Q: What are the target and the starting design?

A: The target is a putative L-fucose mutarotase from Mobilicoccus, possibly one domain of it, and the binder is an antibody Fv. All structures and outcomes here are computed, and none has been checked by experiment.

Target: MLRHIPSVLSPDLVKALMEMGEGDEIVLGEAGLPAHSVHPQVLRADGVEIVDLLAAVLELMPLDMTSDEQVILLGDDDGNPPPSWERYEPLFAGDVEVAALPRAGFYENMVGAAVVVVTGTRERGSSIVLRKGALD

Starting design: VH: QVQLQQSGDDLVKPGASVKLSCKASGYTFTDYHMDWIKQRPGQGLEWIGRINPYTGYAYYNEIFKGKATLTVDISSSTAYIQLSSLSSEDSAVYFCARITLFNKRLDYWGQGTSVTVSS VL: DIQMTQSPASLSASVGETVTITCRTSGDIGNGVAWYQQKQGKSPQLLVYNTKNLADGVPSRFSGSGSVTQYTLKISSLQPEDFGNYYCQHDKKSFLTFGGGTKVEIK

Predicted structure:
Amino acid sequence: MLRHIPSVLSPDLVKALMEMGEGDEIVLGEAGLPAHSVHPQVLRADGVEIVDLLAAVLELMPLDMTSDEQVILLGDDDGNPPPSWERYEPLFAGDVEVAALPRAGFYENMVGAAVVVVTGTRERGSSIVLRKGALD
Amino acid sequence: QVQLQQSGDDLVKPGASVKLSCKASGYTFTDYHMDWIKQRPGQGLEWIGRINPYTGYAYYNEIFKGKATLTVDISSSTAYIQLSSLSSEDSAVYFCARITLFNKRLDYWGQGTSVTVSS
Amino acid sequence: DIQMTQSPASLSASVGETVTITCRTSGDIGNGVAWYQQKQGKSPQLLVYNTKNLADGVPSRFSGSGSVTQYTLKISSLQPEDFGNYYCQHDKKSFLTFGGGTKVEIK
Repeated sequence: MLRHIPSVLSPDLVKALMEMGEGDEIVLGEAGLPAHSVHPQVLRADGVEIVDLLAAVLELMPLDMTSDEQVILLGDDDGNPPPSWERYEPLFAGDVEVAALPRAGFYENMVGAAVVVVTGTRERGSSIVLRKGALD
Repeated sequence: QVQLQQSGDDLVKPGASVKLSCKASGYTFTDYHMDWIKQRPGQGLEWIGRINPYTGYAYYNEIFKGKATLTVDISSSTAYIQLSSLSSEDSAVYFCARITLFNKRLDYWGQGTSVTVSS
Repeated sequence: DIQMTQSPASLSASVGETVTITCRTSGDIGNGVAWYQQKQGKSPQLLVYNTKNLADGVPSRFSGSGSVTQYTLKISSLQPEDFGNYYCQHDKKSFLTFGGGTKVEIK
């Protein structure tokens, strides 16, 4: 155990966050996410909810404020955000740029992520992508 | 259902401070950010700043730094703006408005509070 | 540091006419423009967000369009309740900005 590291973060996830470069993306995925068939680096956070994992990741990982979007949601076919966004929004600073992708586009984007984390969250459309930035 | 009820109009002296309130109802106060907007008589809309009620963190349009202070009281679902060192240029209607970070739209507005600075 | 220029500052039109309001930006803001209507003595109301999406309850005679640096609000078949002030807005890079406004008056 280390001081200041949220206990919900596994050692492998902390390592992955440290290894990510600026502009790299991490996916926090619902339990049904087809991560293993789409991405070579999958971490498991079984029994952890995305909202709790998201809060912990945001304590450690800065967002890439130089990019057009820092957050990508799994949206519906009309580009509407998922209901889960309402619970995630308070965790973000007011200057964050958020986009939503329909399911096919979300999975396509996931191929390029640095790491995919599969969680215990069963709610459909709860998956979220974060883009890592520079400290400061 | 969503309603932002602002405090009553105020007449104040130059150099004084005023604190305006915006009480939210019909939604979970901490789930959305809150913006404040100024409108001088016969003029357009000017953004003052944004506060996250969940964290209490606020940030401001540069021209309002030192003039405006945004705070919240979660227990009463109320947002506040304090305006300091008032001058005639601060005479305006002040609106609170709820903002969602997805598409950055101000979807619900309070009725506005008129502040008049008289010499 | 994106500047917005809204035109015209005012216009006069008759009921049933089609009017167009334009908002130009100093740099590319994508599809982040919103439009608001403010009737005299009232608070603003959201009409359009993300450039072209109508807010709930807004009549289909309102439409938004544009990209890159030029955005347009169109009011087809103007109705008596449509007279008032209109503002464009964007929020990008920690900075929310309104256009200068357009007053739509009855001819």

Q: How does the antibody sit?

A: Its heavy-chain loops cover a target helix bearing E86, E89 and P90, and the following loop around G94. In CDR-H3, H:F102 lies against L73, P81, W85 and the V98 to A100 strand, while H:K104 forms a salt bridge with E97. CDR-L3 lies beside D95 and E97. Antibody residues carry H: or L: and are numbered sequentially along each chain; target residues have no prefix.

Q: What happens with H:T30V, H:R50G and L:S94T?

A: Predicted binding is much weaker, and the model cannot place the antibody reliably. In the parent sequence, the best design so far, H:T30 grazes P90, H:R50 hydrogen-bonds to the G94 backbone and L:S94 rests against D95. Glycine cannot supply arginine's bond, a plausible cause, though the replacements are not separated.

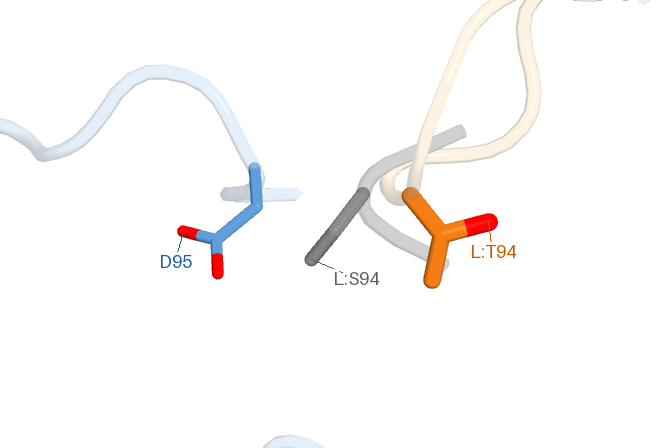
L:S94T near D95, overlaid on the parent's pose, with the old side chain gray, the new one orange and target residues blue. Only one of the repeated predictions is pictured each time, with dashes for its possible hydrogen bonds; the text counts only contacts that most of the models share.

Q: And H:D31Y with H:L101I?

A: This pair is predicted to impair binding severely, leaving no trustworthy pose. H:D31 originally sits near the like-charged E86, while H:L101 touches E89 and G94 and bonds to E89 through its backbone. A bulky tyrosine or a β-branched isoleucine might fit poorly; either could be responsible.

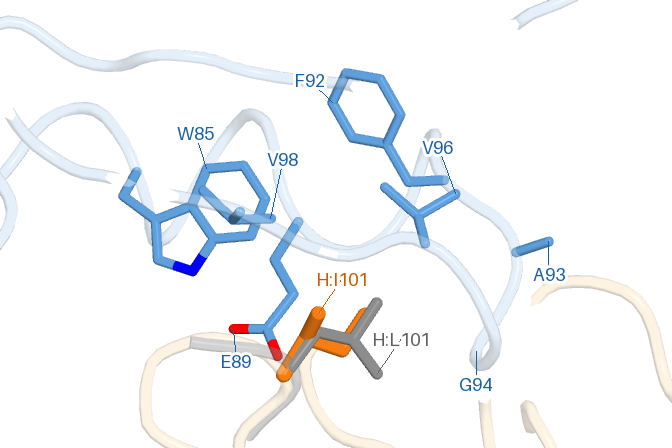
H:L101I among W85, E89, F92, G94 and V96.

Q: What does H:D31S do?

A: Predicted binding is improved, and this design becomes the parent sequence. Small, neutral serine rests against E86 where aspartate brought a second negative charge. Relief of that repulsion probably outweighs the loss of the hydrogen bond from H:Y32 to E86.

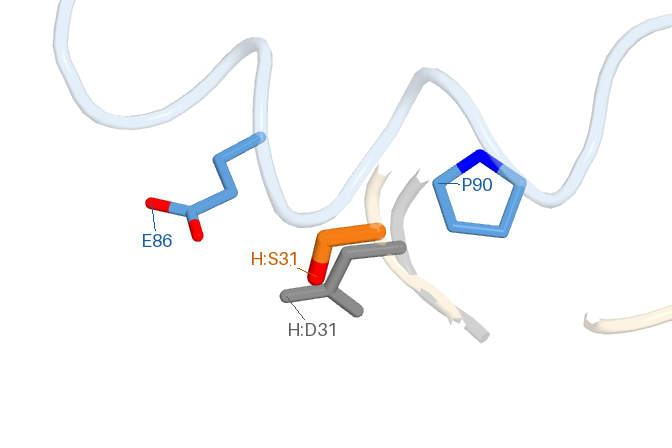
H:D31S beside E86 and P90.

Q: How about H:H33F and L:D91N?

A: The predicted effect is positive, so both are kept. Histidine only brushes the target in the parent, whereas H:F33 settles against E89 and G94. L:N91 hydrogen-bonds to E97, which the aspartate hardly reached. Elsewhere, H:Y59 gains a bond to the G94 backbone and L:K92 a salt bridge with D68, while H:N52 loses a bond to F92. Closer packing and one less negative charge may both help.

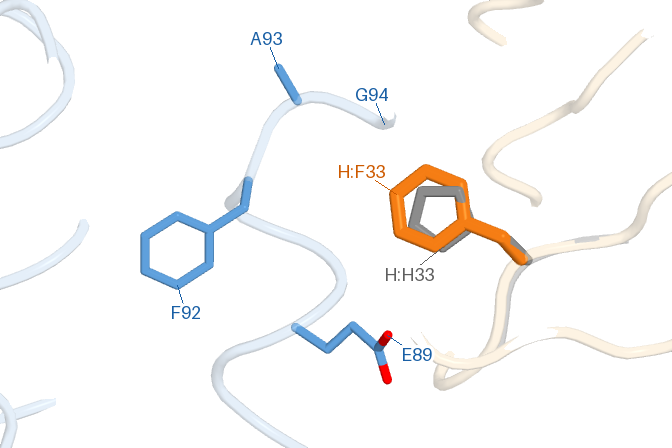
H:H33F with E89, F92, A93 and G94.

Q: What comes of H:T100E, H:N103F and L:K92R?

A: Predicted binding is stronger, and all three enter the parent sequence. H:F103 meets P81, where asparagine had no lasting contact, and L:R92 shifts the salt bridge from D68 to E69. H:F33, H:Y54 and H:F102 also gain nonpolar contacts. However, H:E100 trades a hydrogen bond to E89 for a nearby like charge, and L:N91 loses its bond to E97. The added packing may offset these costs, but no replacement can be credited individually.

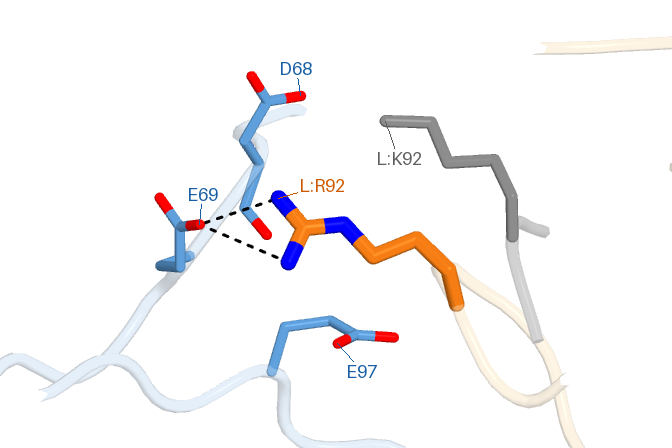
L:K92R near D68, E69 and E97.

Q: What about L:K93R?

A: Predicted binding is essentially unchanged, and the parent stays. Arginine preserves lysine's salt bridge with D68 and its backbone hydrogen bond to E97, so either positive side chain seems to serve.

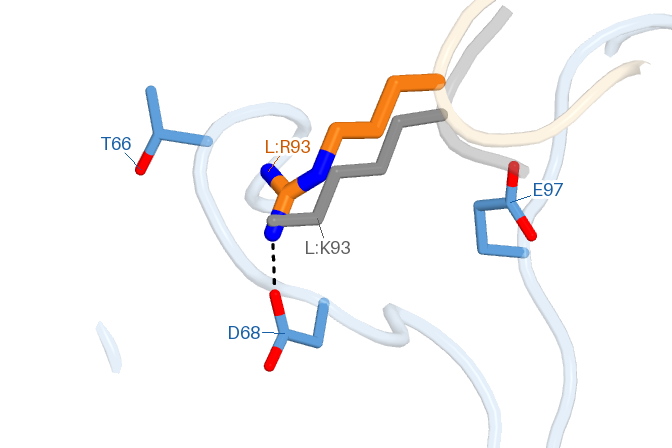
L:K93R with T66, D68 and E97.

Q: And L:G32K, L:K93R and L:S94A together?

A: They are predicted to impair binding and are not kept. L:K32 reaches the V98 backbone, a new contact, and the L:A94 backbone bonds to D95. But L:R93 leaves D68 for the backbone of M65 and S67, and H:R50 abandons G94 for a salt bridge with D95. The new bonds apparently do not repay the lost ones.

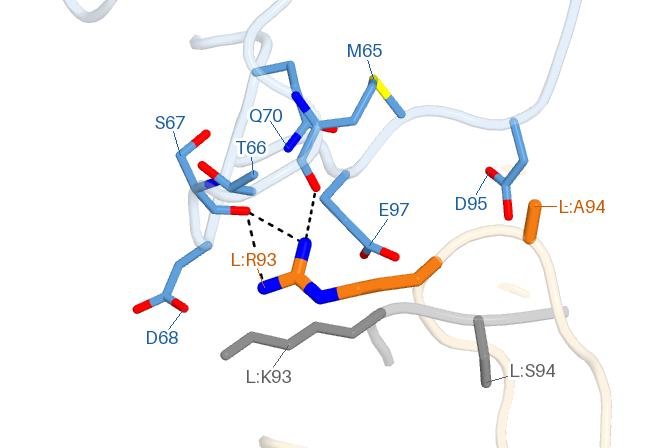
L:K93R and L:S94A near M65, S67, D68, D95 and E97.

Q: How does H:F33Y with L:K93R fare?

A: The predicted effect is neutral, so the parent stands. Tyrosine, with its added hydroxyl, bonds to the backbone of F92 and G94, but gives up phenylalanine's packing with E89 and A93, perhaps an even trade. L:R93 retains the D68 salt bridge and adds a bond to the S67 backbone.

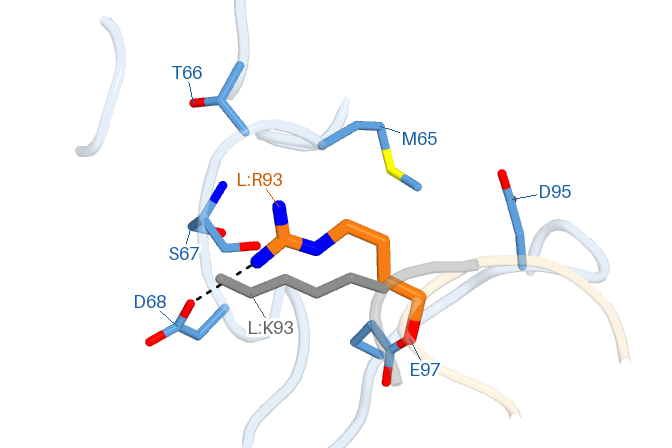
L:K93R beside S67, D68, D95 and E97.

Q: What follows from H:Y57E, H:I99F and L:K93R?

A: Predicted binding is sharply reduced, and the design is set aside. Neither side chain at H:57 holds a steady contact, and both at H:99 only skim E89. The losses lie elsewhere: L:R93 turns from D68 toward M65, S67 and Q70, L:R92 loses E69, and H:F33 and H:R50 lose packing against A93 and G94.

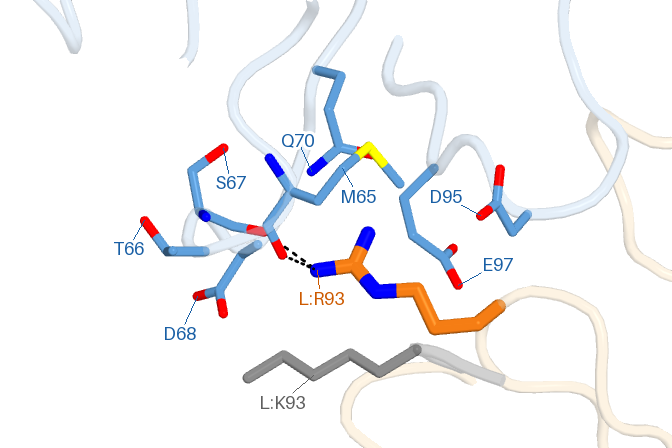
L:K93R among M65, S67, D68, Q70 and D95.

Q: What about just L:K93R and L:S94A?

A: Predicted binding is weaker, so neither is adopted. Alanine lies against D95, where serine only grazed E97, but the salt bridges to D68 and E69 both disappear. Since L:K93R alone is neutral, removing the serine hydroxyl may unsettle CDR-L3, at least beside that arginine.

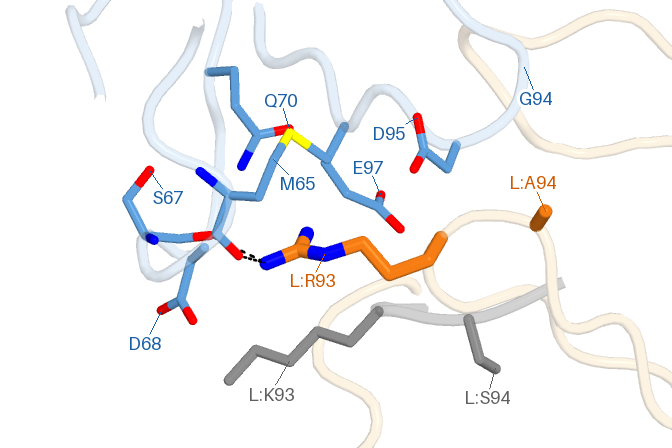
L:K93R and L:S94A near M65, D68, D95 and E97, with the parent overlaid on the new pose.

Q: And H:I99F with L:K93R?

A: The predicted effect is strongly negative, and the parent is retained. H:F99 still makes little contact, yet H:R50 loses its hold on G94, H:F33 leaves E89 and L:R93 leaves D68. The drop evidently does not need H:Y57E, and L:K93R alone is harmless, which points to H:I99F. Its larger ring may displace neighbouring loops, though its own target contacts do not explain the result.

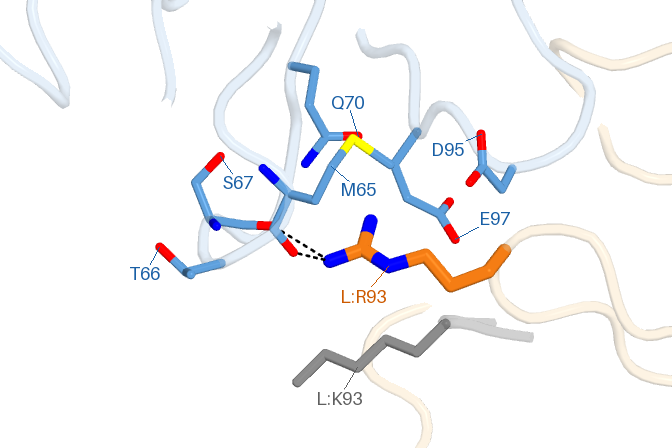
L:K93R near M65, D95 and E97, with the parent overlaid on the new pose.

Q: What do H:Y32K, L:G32K and L:S94A give?

A: Predicted binding stays about level, and the parent remains. H:K32 exchanges tyrosine's contact with E86 for a salt bridge with E89, L:K32 bonds to the V98 backbone, and L:A94 touches D95. These gains may balance the loss of the E69 salt bridge and some packing at G94. L:S94A therefore does not lower predicted binding in every combination.

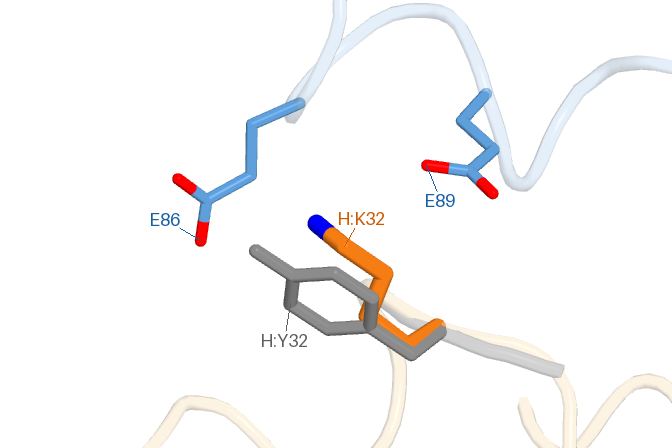
H:Y32K beside E86 and E89.

Q: How about H:F33G and L:N91L?

A: Predicted binding is far weaker, with no dependable pose, and both are dropped. Glycine removes the ring that covers E89, A93 and G94, while leucine puts a nonpolar group where asparagine sat near the charged E97. The missing ring is the likelier cause, but it is not tested alone.

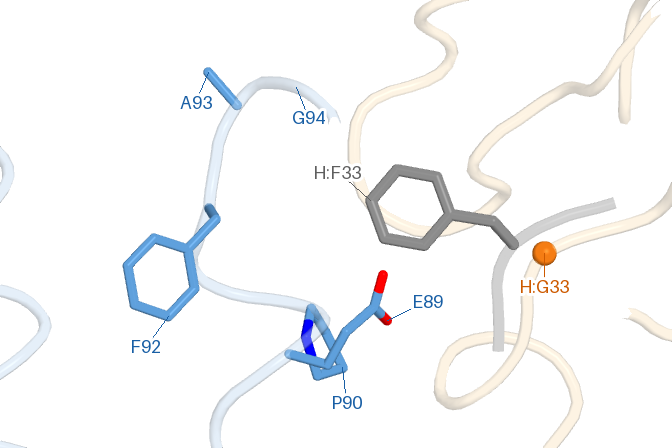
H:F33G with E89, P90, F92, A93 and G94.

Q: What does H:F102I do?

A: It is predicted to impair binding greatly, and the complex no longer has a convincing arrangement. Phenylalanine spans the nonpolar patch formed by L73, P81, W85, V98, A99 and A100. Isoleucine is also hydrophobic but shorter and branched, so the ring's size and flat shape seem to matter. The parent keeps H:F102.

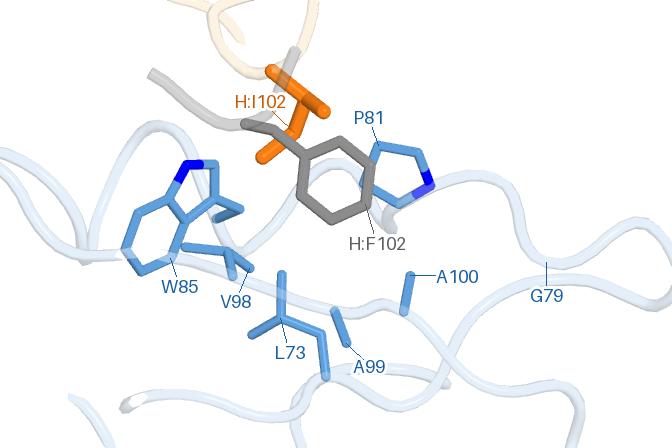
H:F102I facing L73, P81, W85, V98, A99 and A100.

Q: And H:Y54F, H:F102M and H:K104R?

A: Predicted binding is heavily reduced, the pose is uncertain, and none is kept. In the parent, H:Y54 lies against P90 and L91, and H:K104 engages both E97 and the V96 backbone. The replacements look conservative, but losing the H:F102 ring again could be enough. The other two cannot be judged separately.

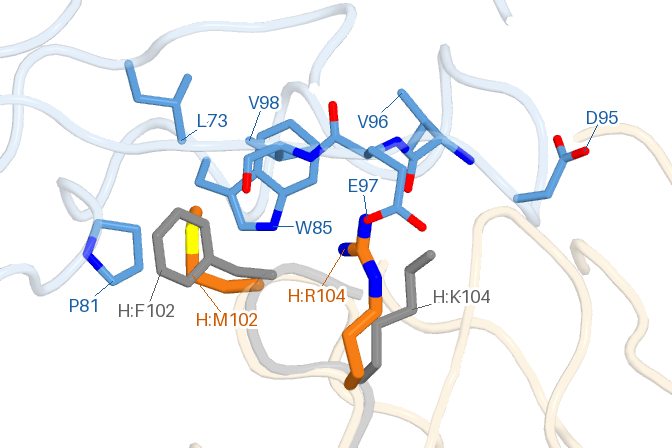
H:F102M and H:K104R near L73, P81, W85, V96 and E97, overlaid on the parent's pose.

Q: Which design is best overall?

A: The one carrying H:D31S, H:H33F, H:T100E, H:N103F, L:D91N and L:K92R. Its predicted binding is much stronger than at the start, and its interface is modelled with confidence.

Best design: VH: QVQLQQSGDDLVKPGASVKLSCKASGYTFTSYFMDWIKQRPGQGLEWIGRINPYTGYAYYNEIFKGKATLTVDISSSTAYIQLSSLSSEDSAVYFCARIELFFKRLDYWGQGTSVTVSS VL: DIQMTQSPASLSASVGETVTITCRTSGDIGNGVAWYQQKQGKSPQLLVYNTKNLADGVPSRFSGSGSVTQYTLKISSLQPEDFGNYYCQHNRKSFLTFGGGTKVEIK

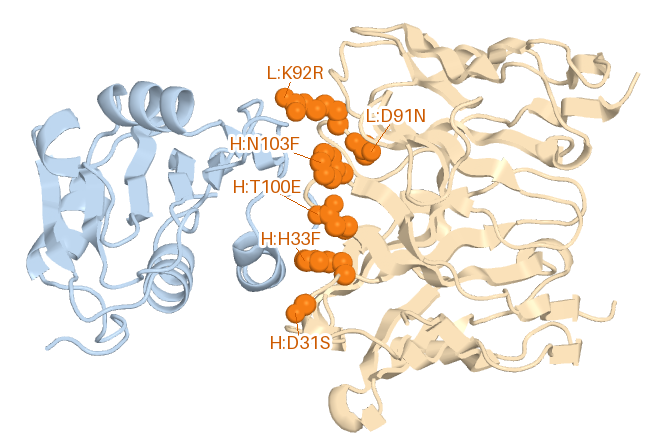
The whole final complex, with the target pale blue, the binder pale orange and side chains that differ from the start as orange spheres.

Q: What does this target want from a binder?

A: The predictions favor aromatic rings on its nonpolar surfaces: above all phenylalanine at H:102 against the patch around W85, and phenylalanine or tyrosine at H:33 over G94. The best design adds packing from H:Y54, H:L101, H:F103 and L:F95, with H:R50, H:N52 and H:Y59 bonding to exposed backbone at P90 and G94, though these are not tested singly.

Along the acidic rim, they favor a small neutral residue at H:31 beside E86, and designs with positive side chains at H:104, L:92 and L:93 facing E97, E69 and D68. H:E100 is tolerated near E89, but is not shown to help.

They weigh against losing the H:102 ring, enlarging H:I99 to phenylalanine, and combinations that put glycine at H:33 or H:50. New hydrogen bonds bring no predicted gain in designs that give up the hold on G94 and the CDR-L3 salt bridges.